# Nanobody swaps against a DUF1828 domain-containing protein

The target is a DUF1828 domain-containing protein: MKKDEIELLGQAIGNYVAKSTKTIWVDKKTMQIATMMIDAYGDTVYVWVEEDGDHCRVSDGGRILFKLDPNEEDHELNETAEEIAVGSGYEFDEDHFEIYVDVDQQNLAQAVMKLAQLQVAISYLG

Starting nanobody, numbered sequentially along the chain: QVQLVESGGGPVEAGGSLRLSCAASGRTDMIGTLAWFRQAPGKEREFLSVLSWWNGRTSIADSVKGRFTMSRDPAKITVYLQMNGLKPEDTAVYYCAAGWNPYVSSSSSPDSYNDWGQGTQVTVSS

Predicted structure:
């Protein structure tokens, strides 16, 4: 395979990811991002971004742990999910079981995709 | 999309209590928030309270704070409005609404909600 053919495949993969990502405003300051990621339930992985000036909060809204443990009964599951999130550089809200990070605009796309990956990983704990 | 059915309304004497229920069905995987509104005859629709479905955070309008509380039951996919110390001025049709935004801080406008129930009548006699 020639070098320029490999580079075209890389671009095609990137274009596929772009086409598979959908973004909408769900409120004045909040975007919902439907990622190309699928969790252990076979469901689309979503990420929410709330703008606050030059900073954005990137969050799962508490969705993935709600799907796994809606009654908040499994302390070991929640501790493991927290360890995974914190180990990846994310914050974990222990009262609301929400995974989030606050980033600037330069790091927004990376934070969205990494949080989507975290949700996939956590979804398999169940 | 999301079907919402309110129940628990009816006649009640001043000073009494009622608990309204809103049961959700259909695409409930897309619910980020559930809210209560009311509309008295000849008046605009009034925001009462909102709950973030996955993380459980709530916000209550100042006009009813201390008398009304909102809660959820994840197993029944249902939210409740507990109304205490009812007054004739609370007479209205009470509506449940569902929106995609999981953040309560930006969800007090009717425009933040995609799906609405048909309402339940509350009538407070003197």
């Amino acid at each position: 395979m020639k070098k320029d053919e490999i580079e075209l495949l890389g671009q095609a993969i990137g274009n596929y990811v772009a086409k598979s990502t959908k973004t909408i405003w769900v409120d004045k300051k909040t975007m919902q991002i439907a990622t190309m990621m699928i969790d252990a339930y076979g469901d689309t992985v979503y990420v929410w971004v709330e703008e606050d000036g030059d900073h954005c909060r990137v969050s799962d809204g508490g969705r993935i742990l709600f799907k796994l443990d809606p009654n908040e009964e499994d302390h070991e599951l929640n501790e493991t999910a927290e360890e995974i999130a914190v180990g990846s550089g994310y914050e974990f809200d222990e009262d609301h079981f929400e995974i989030y990070v606050d980033v600037d605009q330069q790091n927004l796309a990376q934070a969205v995709m990494k949080l989507a990956q975290l949700q996939v990983a956590i979804s398999y704990l169940g | 999309q999301v079907q919402l059915v309110e129940s628990g309304g009816g006649p009640v004497e001043a000073g009494g209590s009622l608990r309204l229920s809103c049961a959700a069905s259909g695409r409930t995987d897309m619910i980020g928030t559930l809210a209560w509104f009311r509309q008295a005859p000849g008046k605009e629709r009034e925001f009462l309270s909102v709950l973030s479905w996955w993380n459980g955070r709530t916000s209550i309008a100042d006009s009813v704070k201390g008398r009304f509380t909102m809660s959820r039951d994840p197993a029944k996919i249902t939210v409740y409005l507990q109304m205490n110390g009812l007054k004739p001025e609370d007479t209205a049709v009470y509506y449940c609404a569902a929106g995609w935004n999981p953040y309560v801080s930006s969800s007090s406008s009717p425009d933040s909600y995609n799906d609405w129930g048909q309402g339940t009548q509350v009538t407070v006699s003197s």

All structures and binding changes here are computed predictions, not laboratory measurements.

## CDR2 and CDR3 at the acidic patches

The first candidate combines R57I in CDR2 with S106I in CDR3. Binder R57 forms salt bridges with target D93 and E98 and rests against H96, while binder S106 hydrogen-bonds to target D27. With these swaps, engagement will likely be severely impaired. The binder cannot be placed reliably, plausibly because isoleucine offers these acids neither charge nor a hydrogen bond. Swaps carry forward only when a candidate improves, so the start remains the running best.

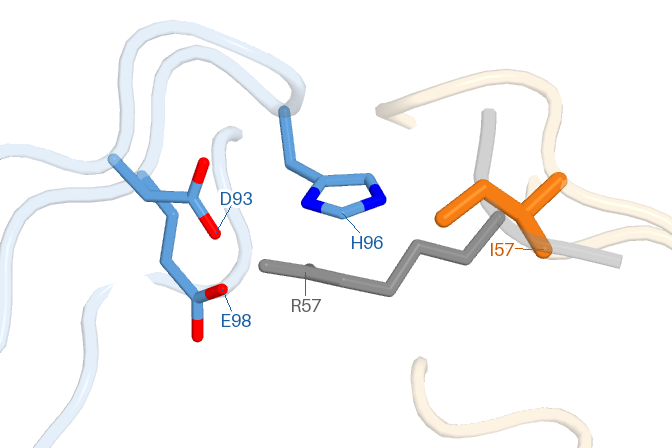
R57I beside target D93, H96 and E98, with the old side chain gray, the new one orange and target residues blue. These views use one predicted model apiece and draw its polar contacts as dashes; the text counts only contacts that most of the models share.

R57H and S106A change the same partners of target D93, E98 and D27. This variant is predicted to lose affinity. Binder H57 hydrogen-bonds to target H96 but makes no salt bridges, and binder A106 only grazes target D27. A shorter, mostly neutral histidine probably cannot stand in for arginine.

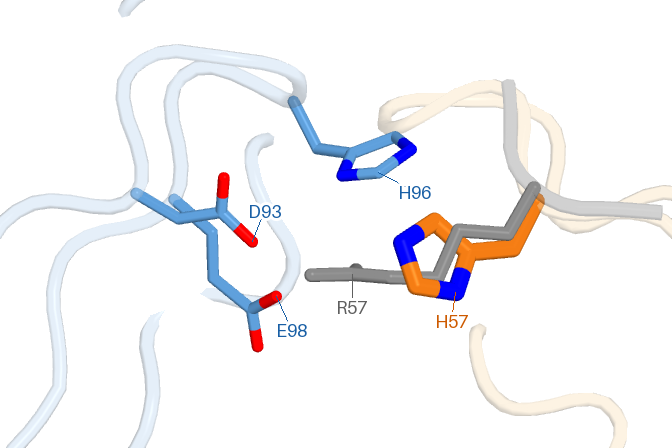
R57H with target D93, H96 and E98.

## Around target G61

Next come T33L, at a CDR1 position with no steady target contact, and P102G, at a CDR3 proline lying against target W48 and G61. Predicted recognition is far poorer than in the running best. No dependable binding mode emerges. Glycine may loosen the loop and remove its packing surface, though the leucine could also contribute.

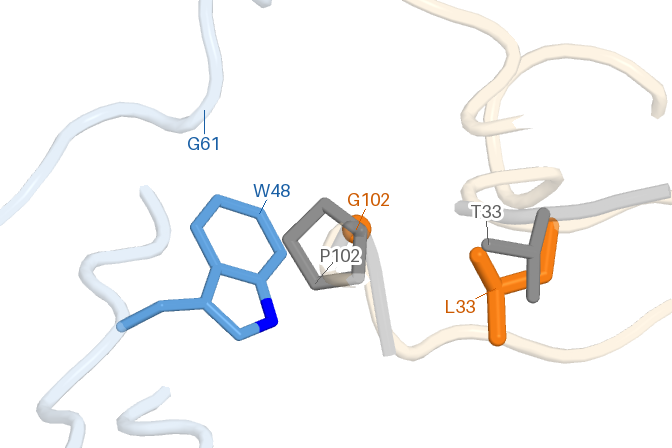
P102G and T33L with target W48 and G61.

D29E lengthens a CDR1 residue that skims target R63. Alongside it, N55R replaces a CDR2 asparagine that touches target H96 and hydrogen-bonds to the G61 backbone. Engagement is expected to weaken greatly. The modelled placement is uncertain, but arginine may be too long for the space by target G61.

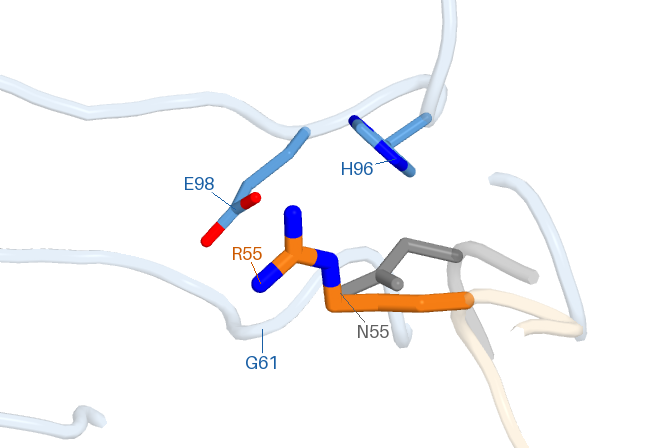
N55R with target G61, H96 and E98.

## Beside target V26, D27 and H96

W100M and S106P both alter CDR3, where W100 leans on target I24 and S106 hydrogen-bonds to target D27. The variant is predicted to gain affinity and becomes the running best. Binder M100 lies against target V26, P106 has no steady contact, and binder S112 picks up a hydrogen bond to target D27. Flexible methionine may suit this hydrophobic strand, or proline may favorably shape the loop.

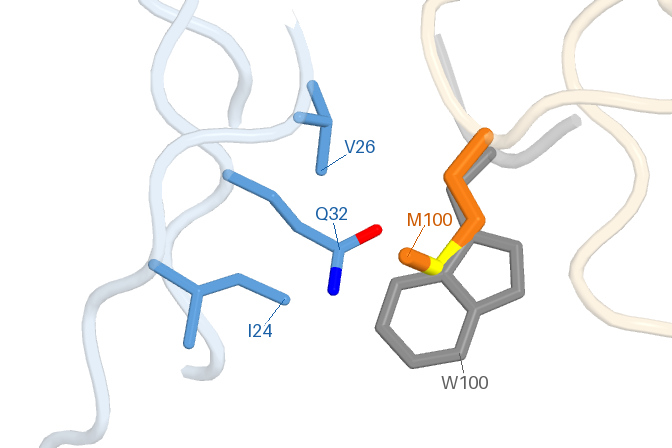
W100M with target I24, V26 and Q32.

G56F enlarges a CDR2 glycine that brushes target H96, and S112L replaces the serine now bonded to target D27. Computed recognition falls far below that of the running best. Binder F56 reaches target E72 and F97, while binder L112 merely grazes target V26. The added packing apparently fails to offset the lost hydrogen bond or glycine's backbone freedom.

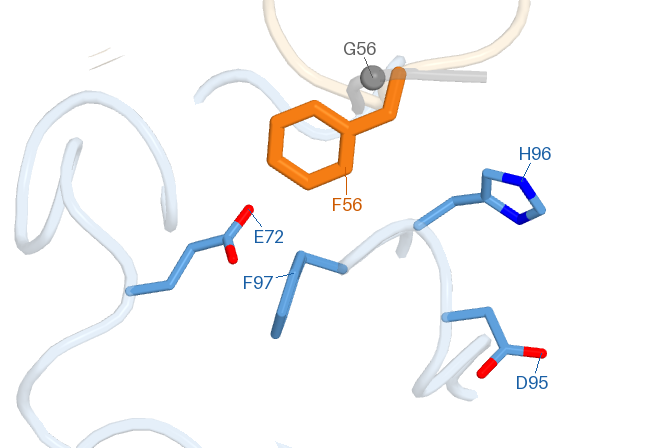
G56F with target E72, D95, H96 and F97.

R57S and S112Y change the binder's salt-bridge partner for target D93 and E98 and a hydrogen-bond partner for D27. Engagement is predicted to be impaired. Binder S57 scarcely reaches target H96, and binder Y112 lies against target D27 and K28 without the hydrogen bond. Binder N55 also loses its bond to target G61. The missing polar interactions are a likely cause.

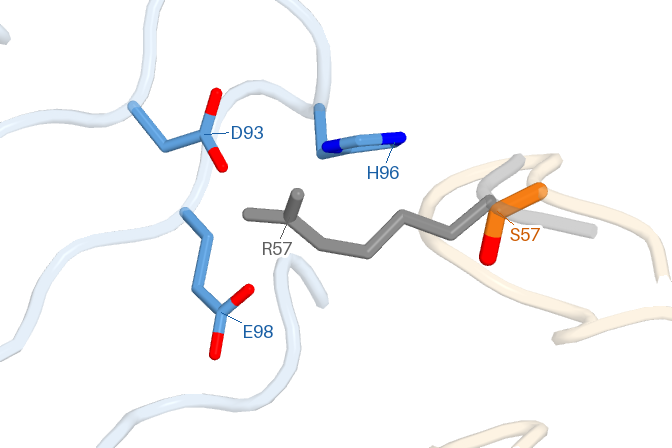
R57S with target D93, H96 and E98.

## The surface around target W48

W54D and N55T alter neighbors in CDR2. Binder W54 spreads over target W48, G61, G62, R63 and F66, while N55 bonds to the target's G61 backbone. The variant is expected to lose much of its affinity. No reliable arrangement is found, probably because a small, charged aspartate cannot cover the surface that tryptophan does.

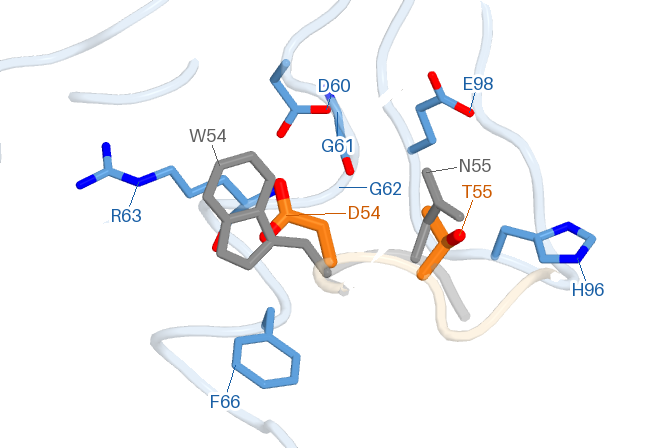
W54D and N55T, laid onto the earlier design's pose, with target G61, G62, R63, F66 and H96.

N55S shortens that same asparagine, and P102M replaces the proline against target W48 and G61. Modelled recognition is much poorer than in the running best. Binder S55 bonds to target G61 backbone to backbone, and binder M102 keeps proline's partners. However, binder W54 loses target W48 and G61, and binder M30 loses target Y46, suggesting that methionine crowds its neighbors.

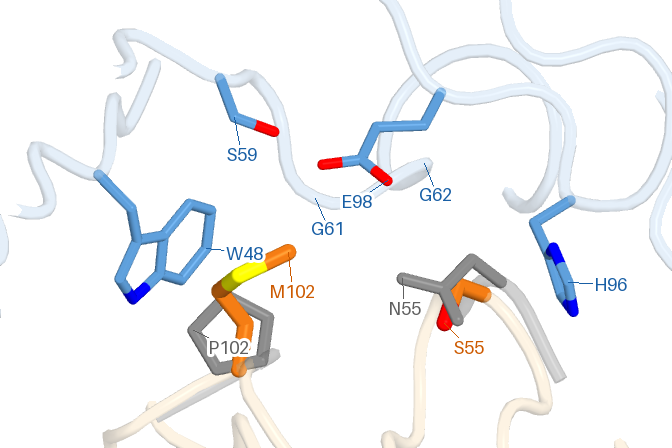
P102M and N55S with target W48, S59, G61 and H96.

W54M replaces the broadly contacting tryptophan, and Y103R a CDR3 tyrosine resting on target T30, E50 and S59. Predicted engagement drops sharply. Binder M54 keeps target G62, R63 and F66 but loses W48 and G61. Binder R103 forms salt bridges with target E50 and E98, yet sits near the target's own R57. Repulsion and reduced packing may outweigh the new bridges.

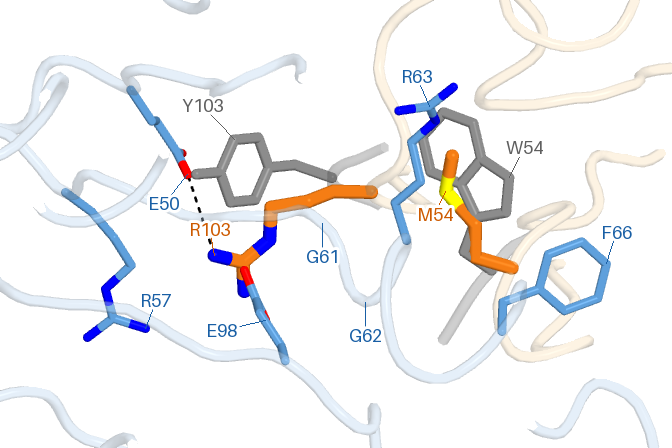
W54M and Y103R with target E50, R57, R63, F66 and E98.

N55T is now paired with Y103Q. Binder N55 contacts target G61 and H96, and binder Y103 contacts target T30, E50 and S59. The variant is predicted to gain substantial affinity and becomes the running best. Binder T55 keeps target H96 without the G61 bond, binder Q103 only brushes target E50, S59 and E98, and binder M30 gains target W48. These contacts do not readily explain so large a gain, though a slimmer neutral residue may sit more comfortably among mixed charges.

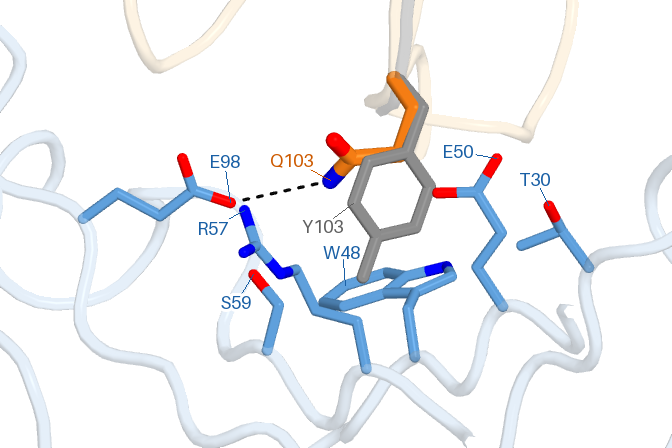
Y103Q with target T30, W48, E50, R57, S59 and E98.

T55N restores asparagine beside target H96, while P102G removes the ring against target W48 and G61. Predicted recognition is far worse than in the running best. The binder has no trustworthy placement, as in the earlier P102G candidate. That points toward a need for proline, although neither candidate isolates it.

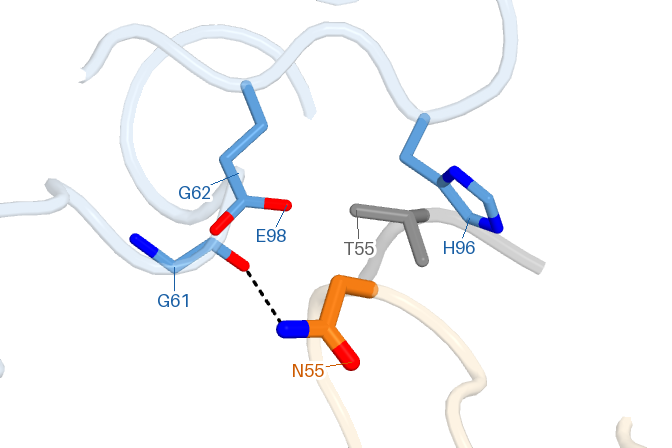
T55N with target G61, G62, H96 and E98.

## CDR3 along the target strands, with CDR2 position 57

M100W returns tryptophan to a position touching target V26, and Q103R replaces the glutamine that skims target E50, S59 and E98. Engagement is expected to suffer heavily. Binder W100 touches target I24 and V26, and binder R103 again bridges target E50 and E98 close to target R57. Binder M30 loses target Y46 and W48. Added bulk or charge repulsion may shift the loops.

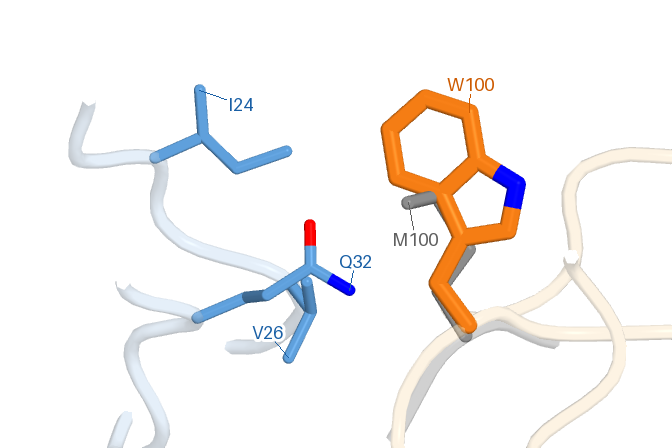
M100W with target I24, V26 and Q32.

R57N replaces the arginine paired with target D93 and E98. N101V replaces an asparagine that hydrogen-bonds to target D27 and touches T30. A large loss of affinity is predicted. Binder N57 retains only target H96, binder V101 rests on target V26 and T30, and neither V101 nor S112 bonds to target D27. Losing partners at both acidic patches probably explains the drop.

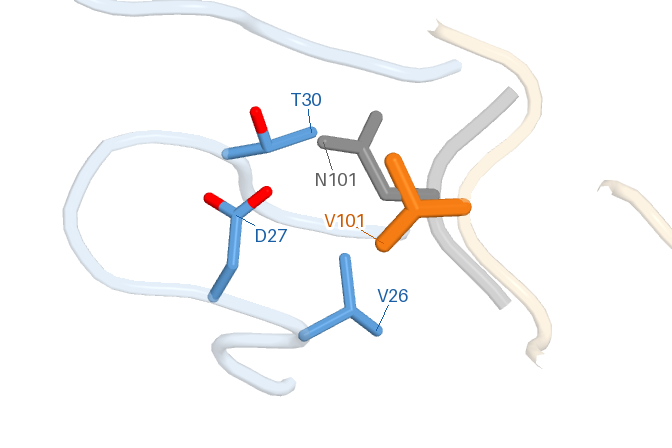
N101V with target V26, D27 and T30.

R57V and N101D revisit those partners of target D93, E98 and D27. Computed recognition is poorer than in the running best. Binder V57 touches target H96 without salt bridges. Binder D101 hydrogen-bonds to target T30 but brings a negative charge close to D27. Either change in charge could be responsible.

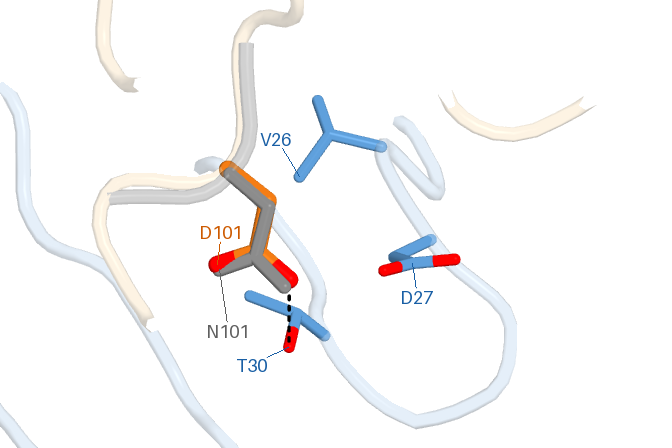
N101D with target V26, D27 and T30.

## The whole interface

The overall best carries N55T, W100M, Y103Q and S106P. It is predicted to bind far better than the start, with a confidently modelled interface.

Final sequence: QVQLVESGGGPVEAGGSLRLSCAASGRTDMIGTLAWFRQAPGKEREFLSVLSWWTGRTSIADSVKGRFTMSRDPAKITVYLQMNGLKPEDTAVYYCAAGMNPQVSPSSSPDSYNDWGQGTQVTVSS

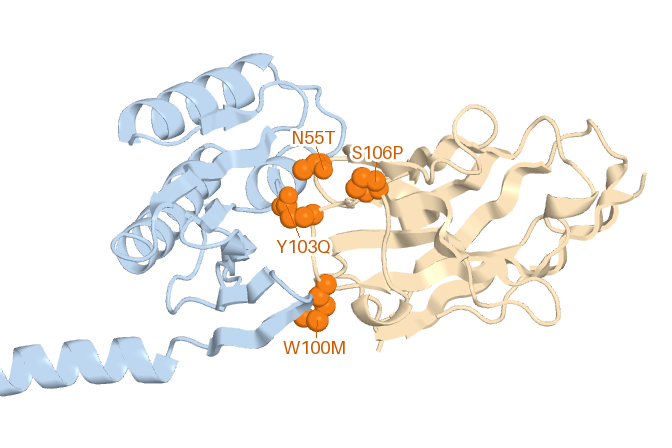
The final complex, with the target pale blue, the binder pale orange and side chains that differ from the start as orange spheres.

The predictions favor a nonpolar center flanked by polar contacts, although paired swaps make each position's preference an inference. Binder W54 supplies a broad aromatic face over target W48, G61 to R63 and F66, next to the compact, rigid binder P102. Binder M30 covers target Y46 and W48. Binder W53, R72 and P74 gather around target F66, with R72 also bridging to target E72.

At the flanks, the predictions favor arginine at binder position 57 for target D93 and E98, and neutral hydrogen-bonding side chains at 101 and 112 for target D27. They also favor binder M100 together with P106, and T55 together with Q103.

They argue against shrinking binder W54, replacing P102 or R57, adding bulk at 56 and 112, or placing an acid beside target D27. Arginine at binder position 55 or 103 is also disfavored, even though at 103 it forms new salt bridges.